The site on this target, a thioredoxin-like fold domain-containing protein from a marine sediment metagenome, posed two chemical problems at once. A proline-rich patch around a pair of cysteines offered little to hydrogen-bond with, while the loop beside it presented positive charges, a glutamate and exposed backbone. An antibody Fv had to accommodate both. The structures and effects on binding described here were a model's predictions, and none was measured.

Target: MKPNKVSITIISIPDCPPCDKLKIIIDDLLANNKFLKKYVTEVSIKRFSKKHNEFPVFQIYNNETGNLVYEVIGCYGQATVFWKLIKWIMPNGK

Starting design: VH: EVQLAESGGGLVQPGGSLRLSCAASGFDFGNQTIHWVRQVTGNGLEWVSTIWWMSFTTYSDSVKGRFTVSRENAKNALFLQINGLRAGDTAVYYCARFFVRNGEVLRLWGRGTLVTVSS VL: DIQMTQSPSSLSASLGDRVTITCRASQTTDFGVNWYQQKPGKAPKLLIYGDDDLPIGVPSRFSGSGSGTDFTLTISSLQPEDFATYYCQQGTRSPLKTFGQGTRLEIK

Modelled complex:
């Protein structure tokens, strides 16, 4: 099974502690895992739109298709973020 | 039907304390972001505090160090501990959730609970 | 923090009148302003979000507009149920930090 390259988007607002925490979790994962660093090619922080009312929003895109493959509202612990990234880098390959 | 309900208000002397509650029905608080907002009778609304995902908390400058918000998921409730109360803290206290359901922007407020600080 | 200043602080108007309430932010807001209606003894109700969007169930006589630091709420034809206090709020979705001081609308 060929790994997918993915991009992460965090939709955030100013003065949002869990938005900041999610960014820190992702940066730490990428700094300490060479596999994730290879396959997570972009981490973007984007401003919210009128339709976003809870934050952060954590998104994973598949780079080949350009499709949004995962979206969740909230901030989760490092282990959860790690396994979601693995799931979409290596679907059915675990 | 989703609802919020505040309780625990009452009459208190200056310097006193109260513990306000916000209970949810029709949904689980879980890690949801919830706000406390207060209103002095005949005056405007003032943001008090927010409890965020992972139970991060933020407070307005007027209440920092005196107020503490906490979450008890087993009770599906939030609490606002309000200490060192002053006359300026007399207000109706609301808890509120701002969210989207089925594409619809919703601003859910409770009915409020009155805190009166006697002079 | 952004300061929100409403004007007028109160006004009286007749049924059928067009009413305009203004809100000024001390600096540019990221997503405009929200407007709330509050009737005595009730919690605030969202009327307008993001300057000009109406939630489902809000009558079309309500509209919002504005840009930069100056925003308006307009009621095109005042109805008896529109007696209330109206608040603007900076449009940053969460946390909601600053509200205007309110405008009390009385019906003659």
């Amino acid at each position: 099974m060929k790994p997918n390259k993915v991009s992460i988007t965090i939709i955030s607002i100013p003065d949002c502690p869990p938005c900041d925490k999610l960014k820190i979790i992702i940066d730490d994962l990428l700094a300490n895992n060479k596999f994730l660093k290879k396959y997570v090619t972009e981490v973007s922080i984007k401003r919210f739109s009128k339709k976003h009312n809870e934050f952060p929003v954590f998104q994973i895109y598949n780079n080949e298709t350009g499709n949004l493959v995962y979206e969740v509202i909230g901030c989760y612990g490092q282990a959860t973020v790690f396994w979601k990234l693995i799931k979409w880098i290596m679907p059915n390959g675990k | 039907e989703v609802q919020l309900a505040e309780s625990g208000g009452g009459l208190v002397q200056p310097g006193g304390s109260l513990r306000l509650s916000c209970a949810a029905s029709g949904f689980d608080f879980g890690n949801q972001t919830i706000h406390w907002v207060r209103q002095v009778t005949g005056n405007g609304l003032e943001w008090v505090s927010t409890i965020w995902w992972m139970s991060f908390t933020t407070y307005s400058d007027s209440v920092k160090g005196r107020f503490t918000v906490s979450r008890e998921n087993a009770k599906n409730a939030l609490f606002l501990q309000i200490n060192g109360l002053r006359a300026g803290d007399t207000a109706v206290y609301y808890c509120a959730r701002f969210f989207v359901r089925n594409g619809e922007v919703l601003r859910l407020w409770g009915r409020g609970t009155l805190v009166t600080v006697s002079s | 923090d952004i300061q929100m200043t409403q004007s007028p602080s109160s006004l009286s108007a007749s049924l059928g009148d067009r009413v305009t309430i203004t809100c000024r932010a001390s600096q540019t807001t990221d997503f405009g302003v929200n407007w709330y209606q509050q009737k005595p003894g009730k919690a605030p109700k969202l009327l307008i979000y993001g300057d000009d969007d109406l939630p489902i169930g809000v009558p079309s006589r309500f509209s919002g507009s504005g840009s930069g630091t100056d925003f308006t709420l307009t009621i095109s034809s005042l109805q008896p149920e529109d007696f209330a206090t109206y608040y603007c709020q900076q449009g940053t979705r969460s946390p909601l930090k600053t509200f205007g001081q309110g405008t009390r609308l009385e019906i003659k």

Numbering runs sequentially along each chain. Binder residues are marked VH or VL, and unmarked residues belong to the target. At the start, VH W52, VH W53 and VH F56 covered the P17/P18 patch, while VL loops met the stretch around K50. Each variant was compared with the reference, the best design up to that point.

The first variant was VH Q32R + VL F31Y + VL R93E. The glutamine had grazed E54, the phenylalanine had rested on F48 and S49, and the arginine had lain along F48, K50, N53 and F55, hydrogen-bonding to the K50 backbone. The modelled interface improved, making this the reference. VH R32 lay against E54, VL Y31 hydrogen-bonded to the R47 backbone, and VL E93 only brushed P14 and R47. VH T33 and VH W53 also gained hydrogen bonds to E54. Better polar pairing may have helped, though no replacement could be credited alone.

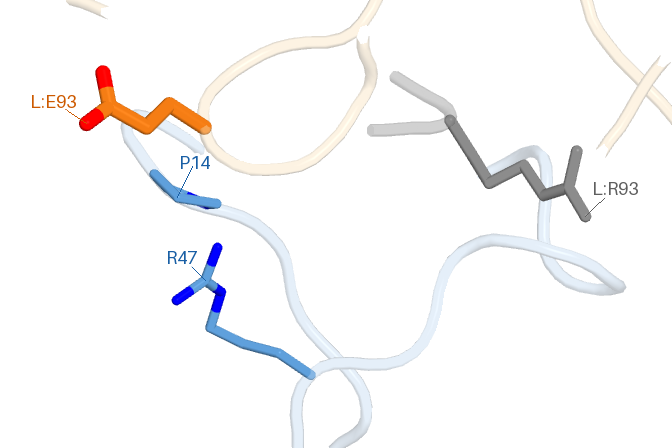
VL R93E near P14 and R47, with the old side chain in gray, the new one in orange and target residues in blue. The close-ups each come from a single predicted structure, whose polar contacts are dashed; the text counts only contacts that most of the models share.

In VH R107Y + VL T92N + VL E93I, the arginine had hydrogen-bonded to N53, the threonine had lacked steady contact, and the glutamate had skimmed P14 and R47. This ranked better and was carried forward. VL N92 hydrogen-bonded to the S49 backbone, while VH Y107 hardly reached N53 and VL I93 held no lasting contact. The new backbone bond and a salt bridge that formed between VH R32 and E54 were plausible contributors.

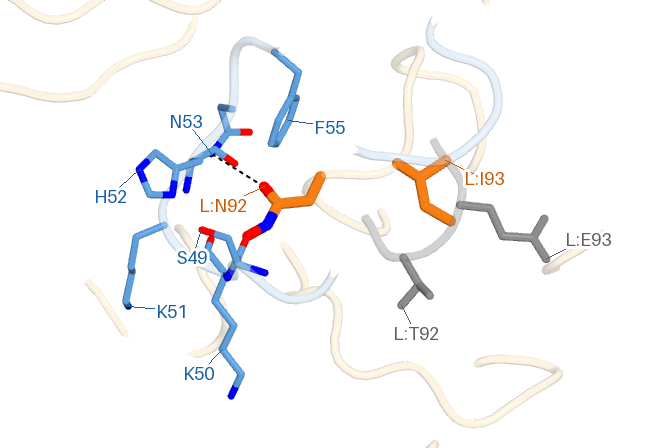
VL T92N + VL E93I beside the target loop from S49 to F55.

VH I34V shortened a side chain with no steady target contact. Predicted binding was improved, and the valine stayed. It made no contact either, but VH M54 now reached Y76 and VL Y31 reached I13, suggesting an indirect adjustment of the loops or the pose.

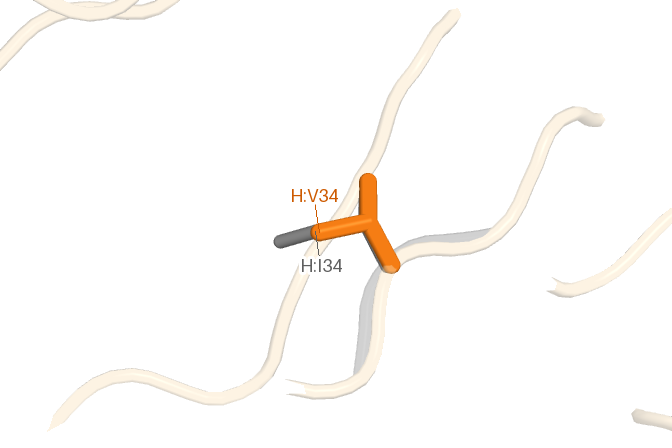
VH I34V, with no target residue close enough to be drawn.

VH F56G + VL Y31F + VL G50F altered the ring covering P17, P18 and K21, the tyrosine bonded to the R47 backbone, and a glycine at the edge of K50. The variant ranked far worse. The model could not place it confidently, so lost ring surface, the missing hydroxyl and added bulk all remained suspects.

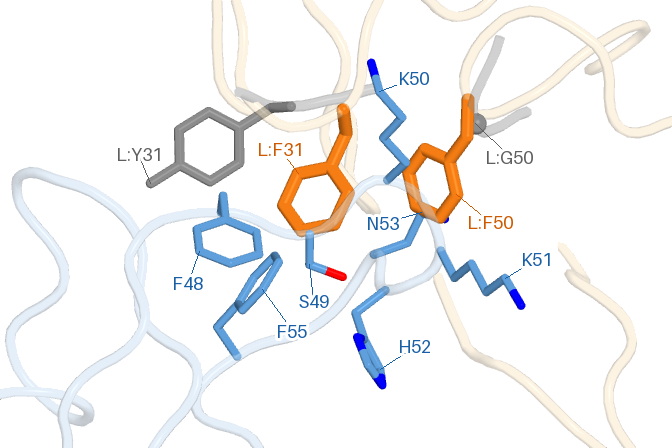
VL Y31F + VL G50F laid onto the reference pose, near F48, S49 and K50.

VH F98Y added a hydroxyl to a ring resting against N53. Predicted binding was essentially unchanged, and the phenylalanine was retained. The tyrosine made the same contact, its hydroxyl apparently adding little.

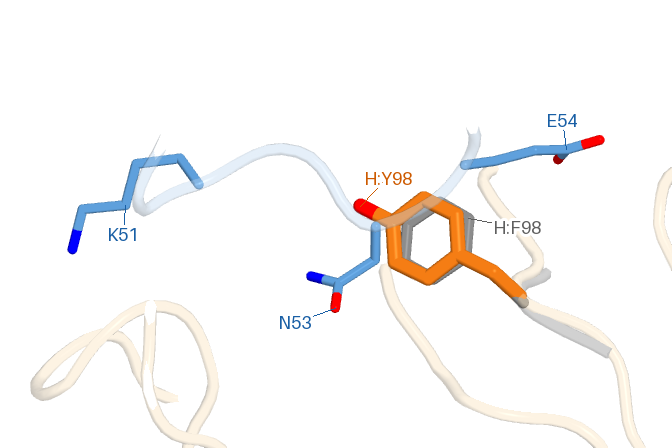
VH F98Y near K51, N53 and E54.

VL G50L + VL N92V replaced the glycine bordering K50 and an asparagine that touched F55 and hydrogen-bonded to the S49 and H52 backbone. The modelled interface deteriorated sharply. The leucine met F48 and K50, but the valine, whose side chain cannot hydrogen-bond, merely grazed I13. The VH R32 salt bridge to E54 also disappeared, and new salt bridges elsewhere evidently did not compensate.

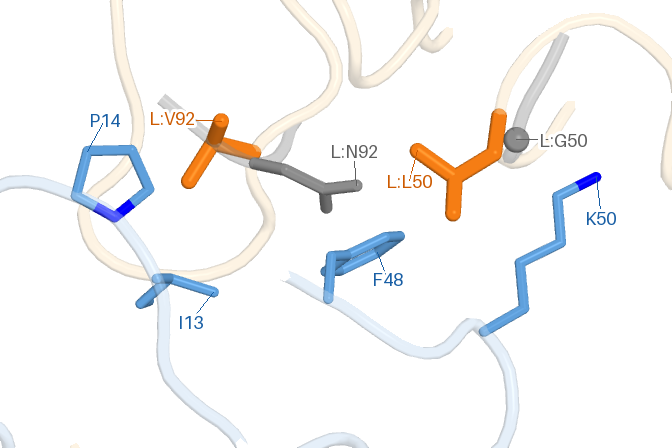
VL G50L + VL N92V with I13, P14, F48 and K50.

VL G50L was then tried alone, at the same glycine skirting K50. It was predicted to impair binding greatly. The leucine again lay against F48 and K50, while VH M54 lost Y76 and VL Y31 lost I13. Bulk here probably shifted the binder away from other contacts, which could also explain the earlier leucine and phenylalanine variants.

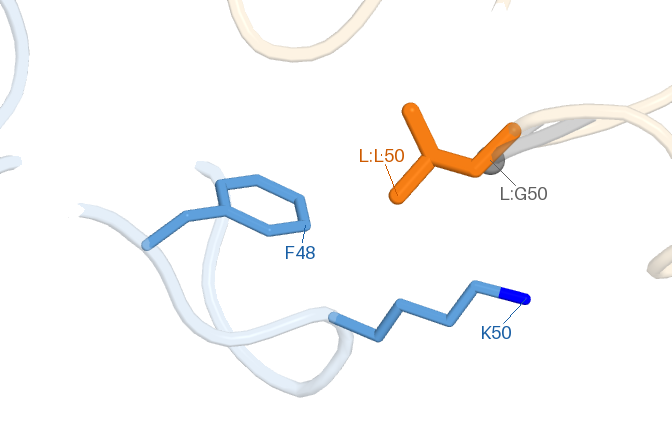
VL G50L beside F48 and K50.

VL Y49L + VL G91D changed a framework tyrosine lightly touching K51 and N53, and a glycine just reaching N53. This ranked much worse and yielded no reliable pose. Such faint contacts did not explain the loss, although an aspartate might have been hard to fit where there had been no side chain.

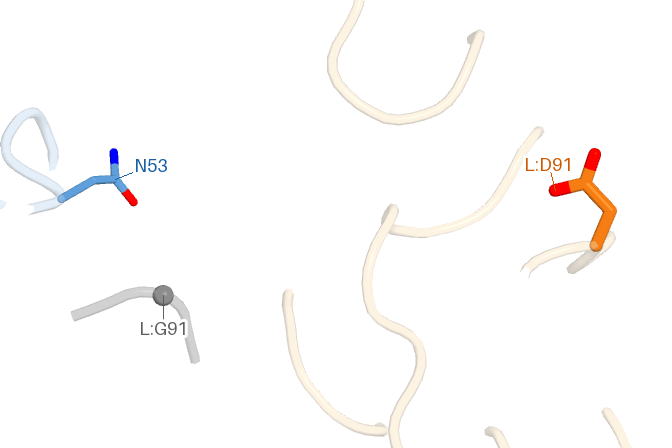
VL G91D laid onto the reference pose, near N53.

VH F56P exchanged the ring lying over P17, P18 and K21 for proline. Predicted binding was greatly reduced, and the binder's position became uncertain. Proline offers much less surface and constrains the backbone, either of which could have disrupted the fit.

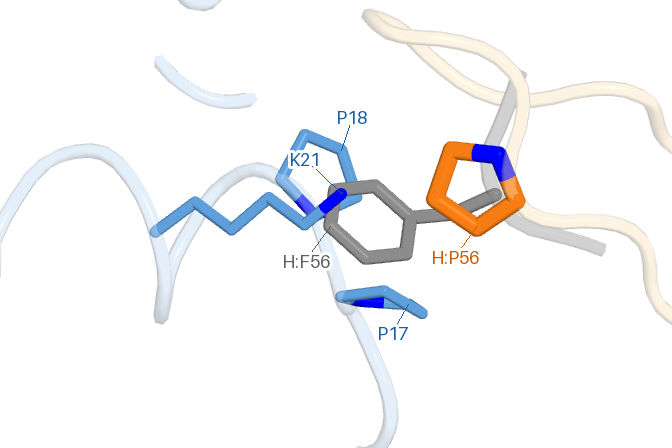
VH F56P near P17, P18 and K21.

VH T33L replaced a threonine that sat against E54 and hydrogen-bonded to it through the backbone. The variant ranked far worse, with no dependable pose. A larger, wholly nonpolar side chain may have crowded the carboxylate.

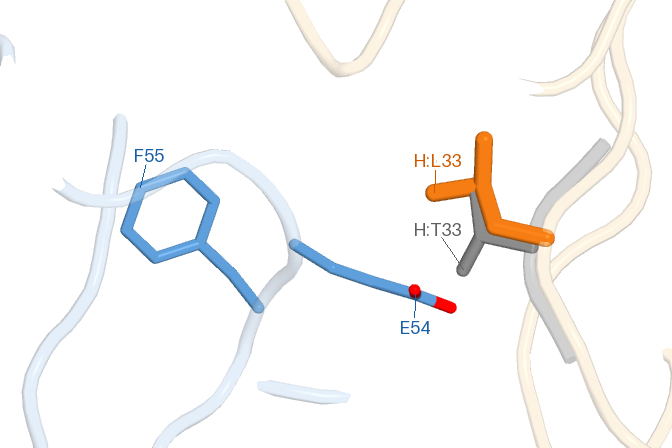
VH T33L beside E54 and F55.

In VH W52P + VH Y107R, the tryptophan had spanned I13, C16, P17 and P18, and the tyrosine had by now settled against N53, bonding to its backbone. The modelled interface deteriorated severely, leaving no trustworthy placement. Since earlier designs had tolerated VH R107, losing the broad indole was the likelier cause.

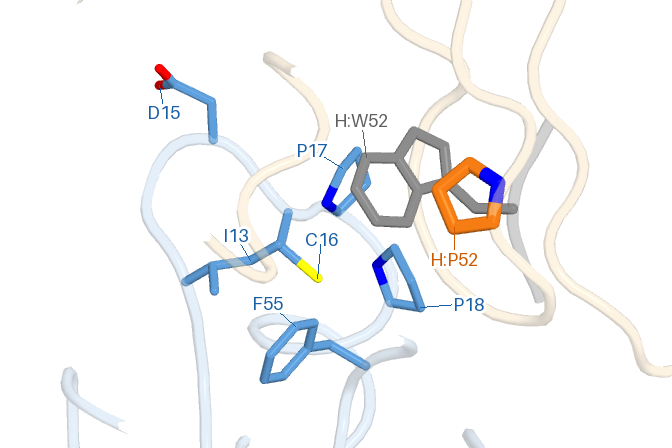
VH W52P laid onto the reference pose, near I13, C16, P17 and P18.

VH R32N + VL Y31N + VL G32P replaced the arginine paired with E54, the tyrosine contacting I13, P14, R47 and F48, and a glycine close to S49 and K50. The combination ranked worse. VH N32 hydrogen-bonded to E54 and VL P32 met K50, but VL N31 kept only F48. The lost charge pair and reduced aromatic coverage may both have counted.

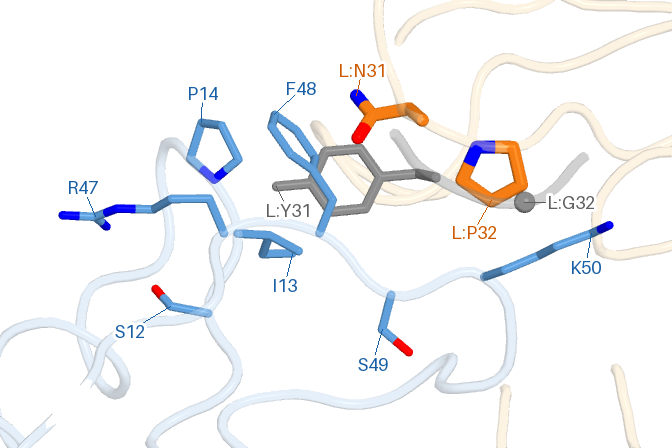
VH R32N was accompanied by the replacements shown here, VL Y31N + VL G32P, near I13, P14, R47, F48 and K50.

VH R32M changed only the arginine that formed the salt bridge with E54. Predicted binding fell steeply. Methionine scarcely touched E54, and the contacts with Y76 and I13 gained earlier were lost. VH R97 took up a salt bridge to E54, apparently an inadequate substitute for a polar partner at VH position 32.

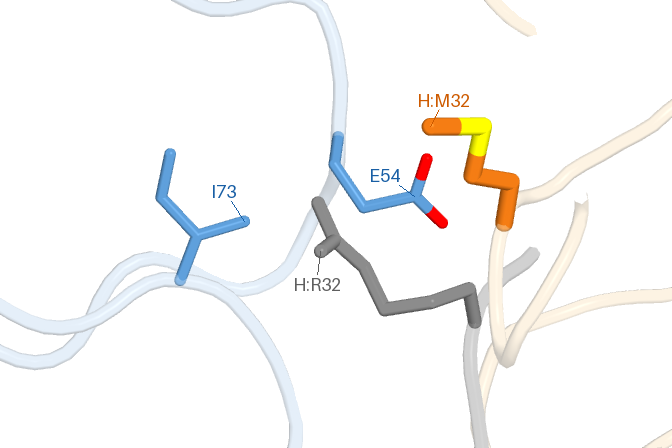
VH R32M near E54 and I73.

VH F56I + VL Y31E + VL D51S involved the ring over P17, P18 and K21, the tyrosine spanning I13 to F48, and an aspartate paired with K50. The result ranked far worse. The isoleucine missed K21, the glutamate kept only F48, and the serine had no steady contact. VH W52 also lost I13 and VH W53 lost P18, so thinner coverage across the site was a likely reason.

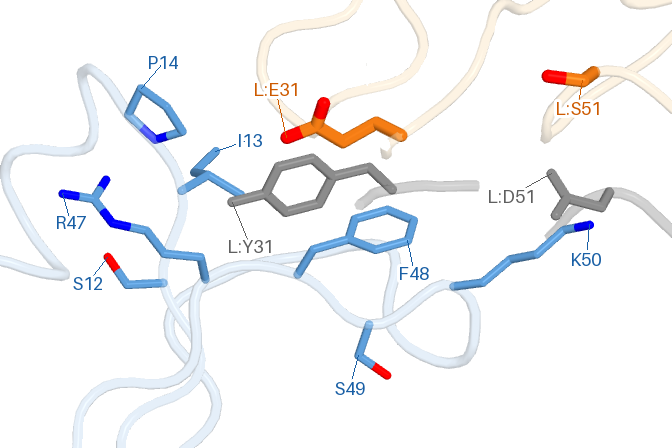
VL Y31E + VL D51S with I13, P14, R47, F48 and K50.

VH F56Y + VH F98N changed two phenylalanines, one over P17, P18 and K21 and the other against N53. The pair was predicted to impair binding substantially. The tyrosine preserved its three contacts and the asparagine hydrogen-bonded to the N53 backbone, so local contacts offered no explanation. Elsewhere, the VH R32 salt bridge and the VL Y31 bond to R47 vanished, hinting at a shifted pose.

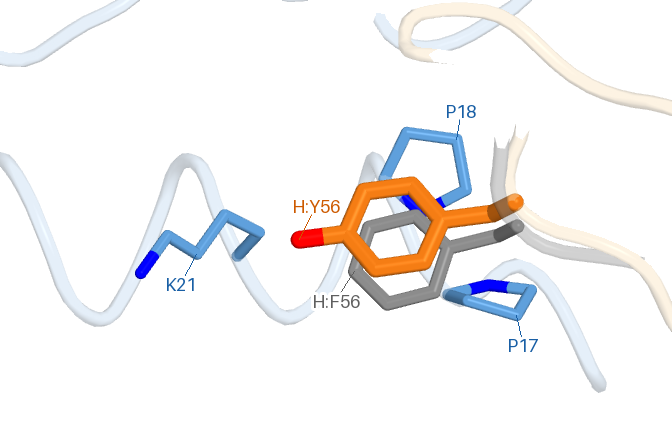
VH F56Y over P17, P18 and K21.

VH M54W enlarged a methionine nestled against C75 and Y76. It ranked much worse, and the model found no convincing pose. A rigid indole probably could not fit where the flexible chain had.

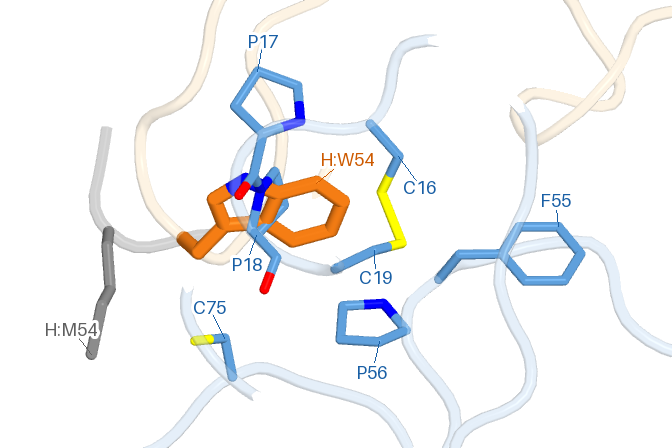
VH M54W laid onto the reference pose, near C16, P18, F55 and C75.

VL N34L + VL K97R replaced an asparagine on the fringe of N53 and a lysine without steady contact. The modelled interface improved, and both replacements were kept. Neither gained a contact itself, but VL T29 formed hydrogen bonds to K50 and VL Y31 reached S49, so the benefit was probably indirect.

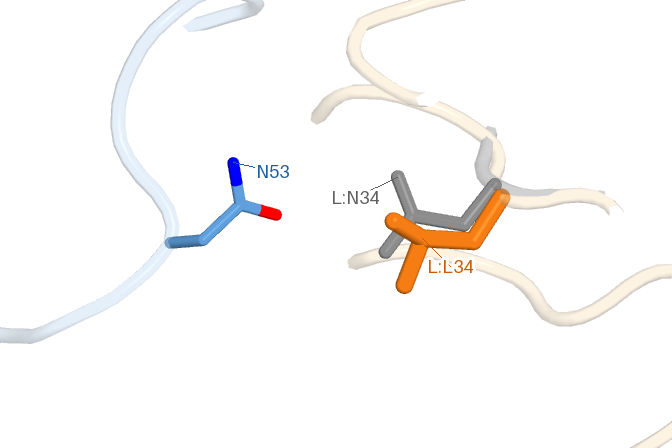
VL N34L near N53.

That variant was the best overall, with a confidently predicted interface, and ranked far better than the start. It carried VH Q32R + VH I34V + VH R107Y + VL F31Y + VL N34L + VL T92N + VL R93I + VL K97R.

Final design: VH: EVQLAESGGGLVQPGGSLRLSCAASGFDFGNRTVHWVRQVTGNGLEWVSTIWWMSFTTYSDSVKGRFTVSRENAKNALFLQINGLRAGDTAVYYCARFFVRNGEVLYLWGRGTLVTVSS VL: DIQMTQSPSSLSASLGDRVTITCRASQTTDYGVLWYQQKPGKAPKLLIYGDDDLPIGVPSRFSGSGSGTDFTLTISSLQPEDFATYYCQQGNISPLRTFGQGTRLEIK

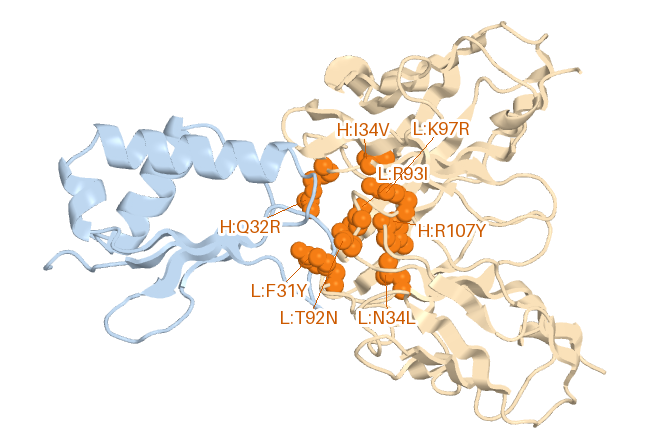
The final complex, with the target in pale blue, the binder in pale orange and side chains that differ from the start as orange spheres.

The predictions favored broad aromatic cover around P17 and P18 from VH W52, VH W53 and VH F56, with flexible VH M54 against C75 and Y76. At E54 they favored the positive charge of VH R32 beside a small VH T33, and at N53 either phenylalanine or tyrosine at VH position 98. On the other side, the best design used VL Y31 to combine ring contacts with backbone hydrogen bonds, and VL D51 and VL T29 to engage K50, though these roles were never tested singly. The clearest things to avoid were bulk at VL G50, VH T33 or VH M54, a nonpolar replacement for VH R32, and proline at VH F56. Extra local contacts did not ensure better predicted binding, whereas modest changes behind the contact residues sometimes helped the existing ones fit.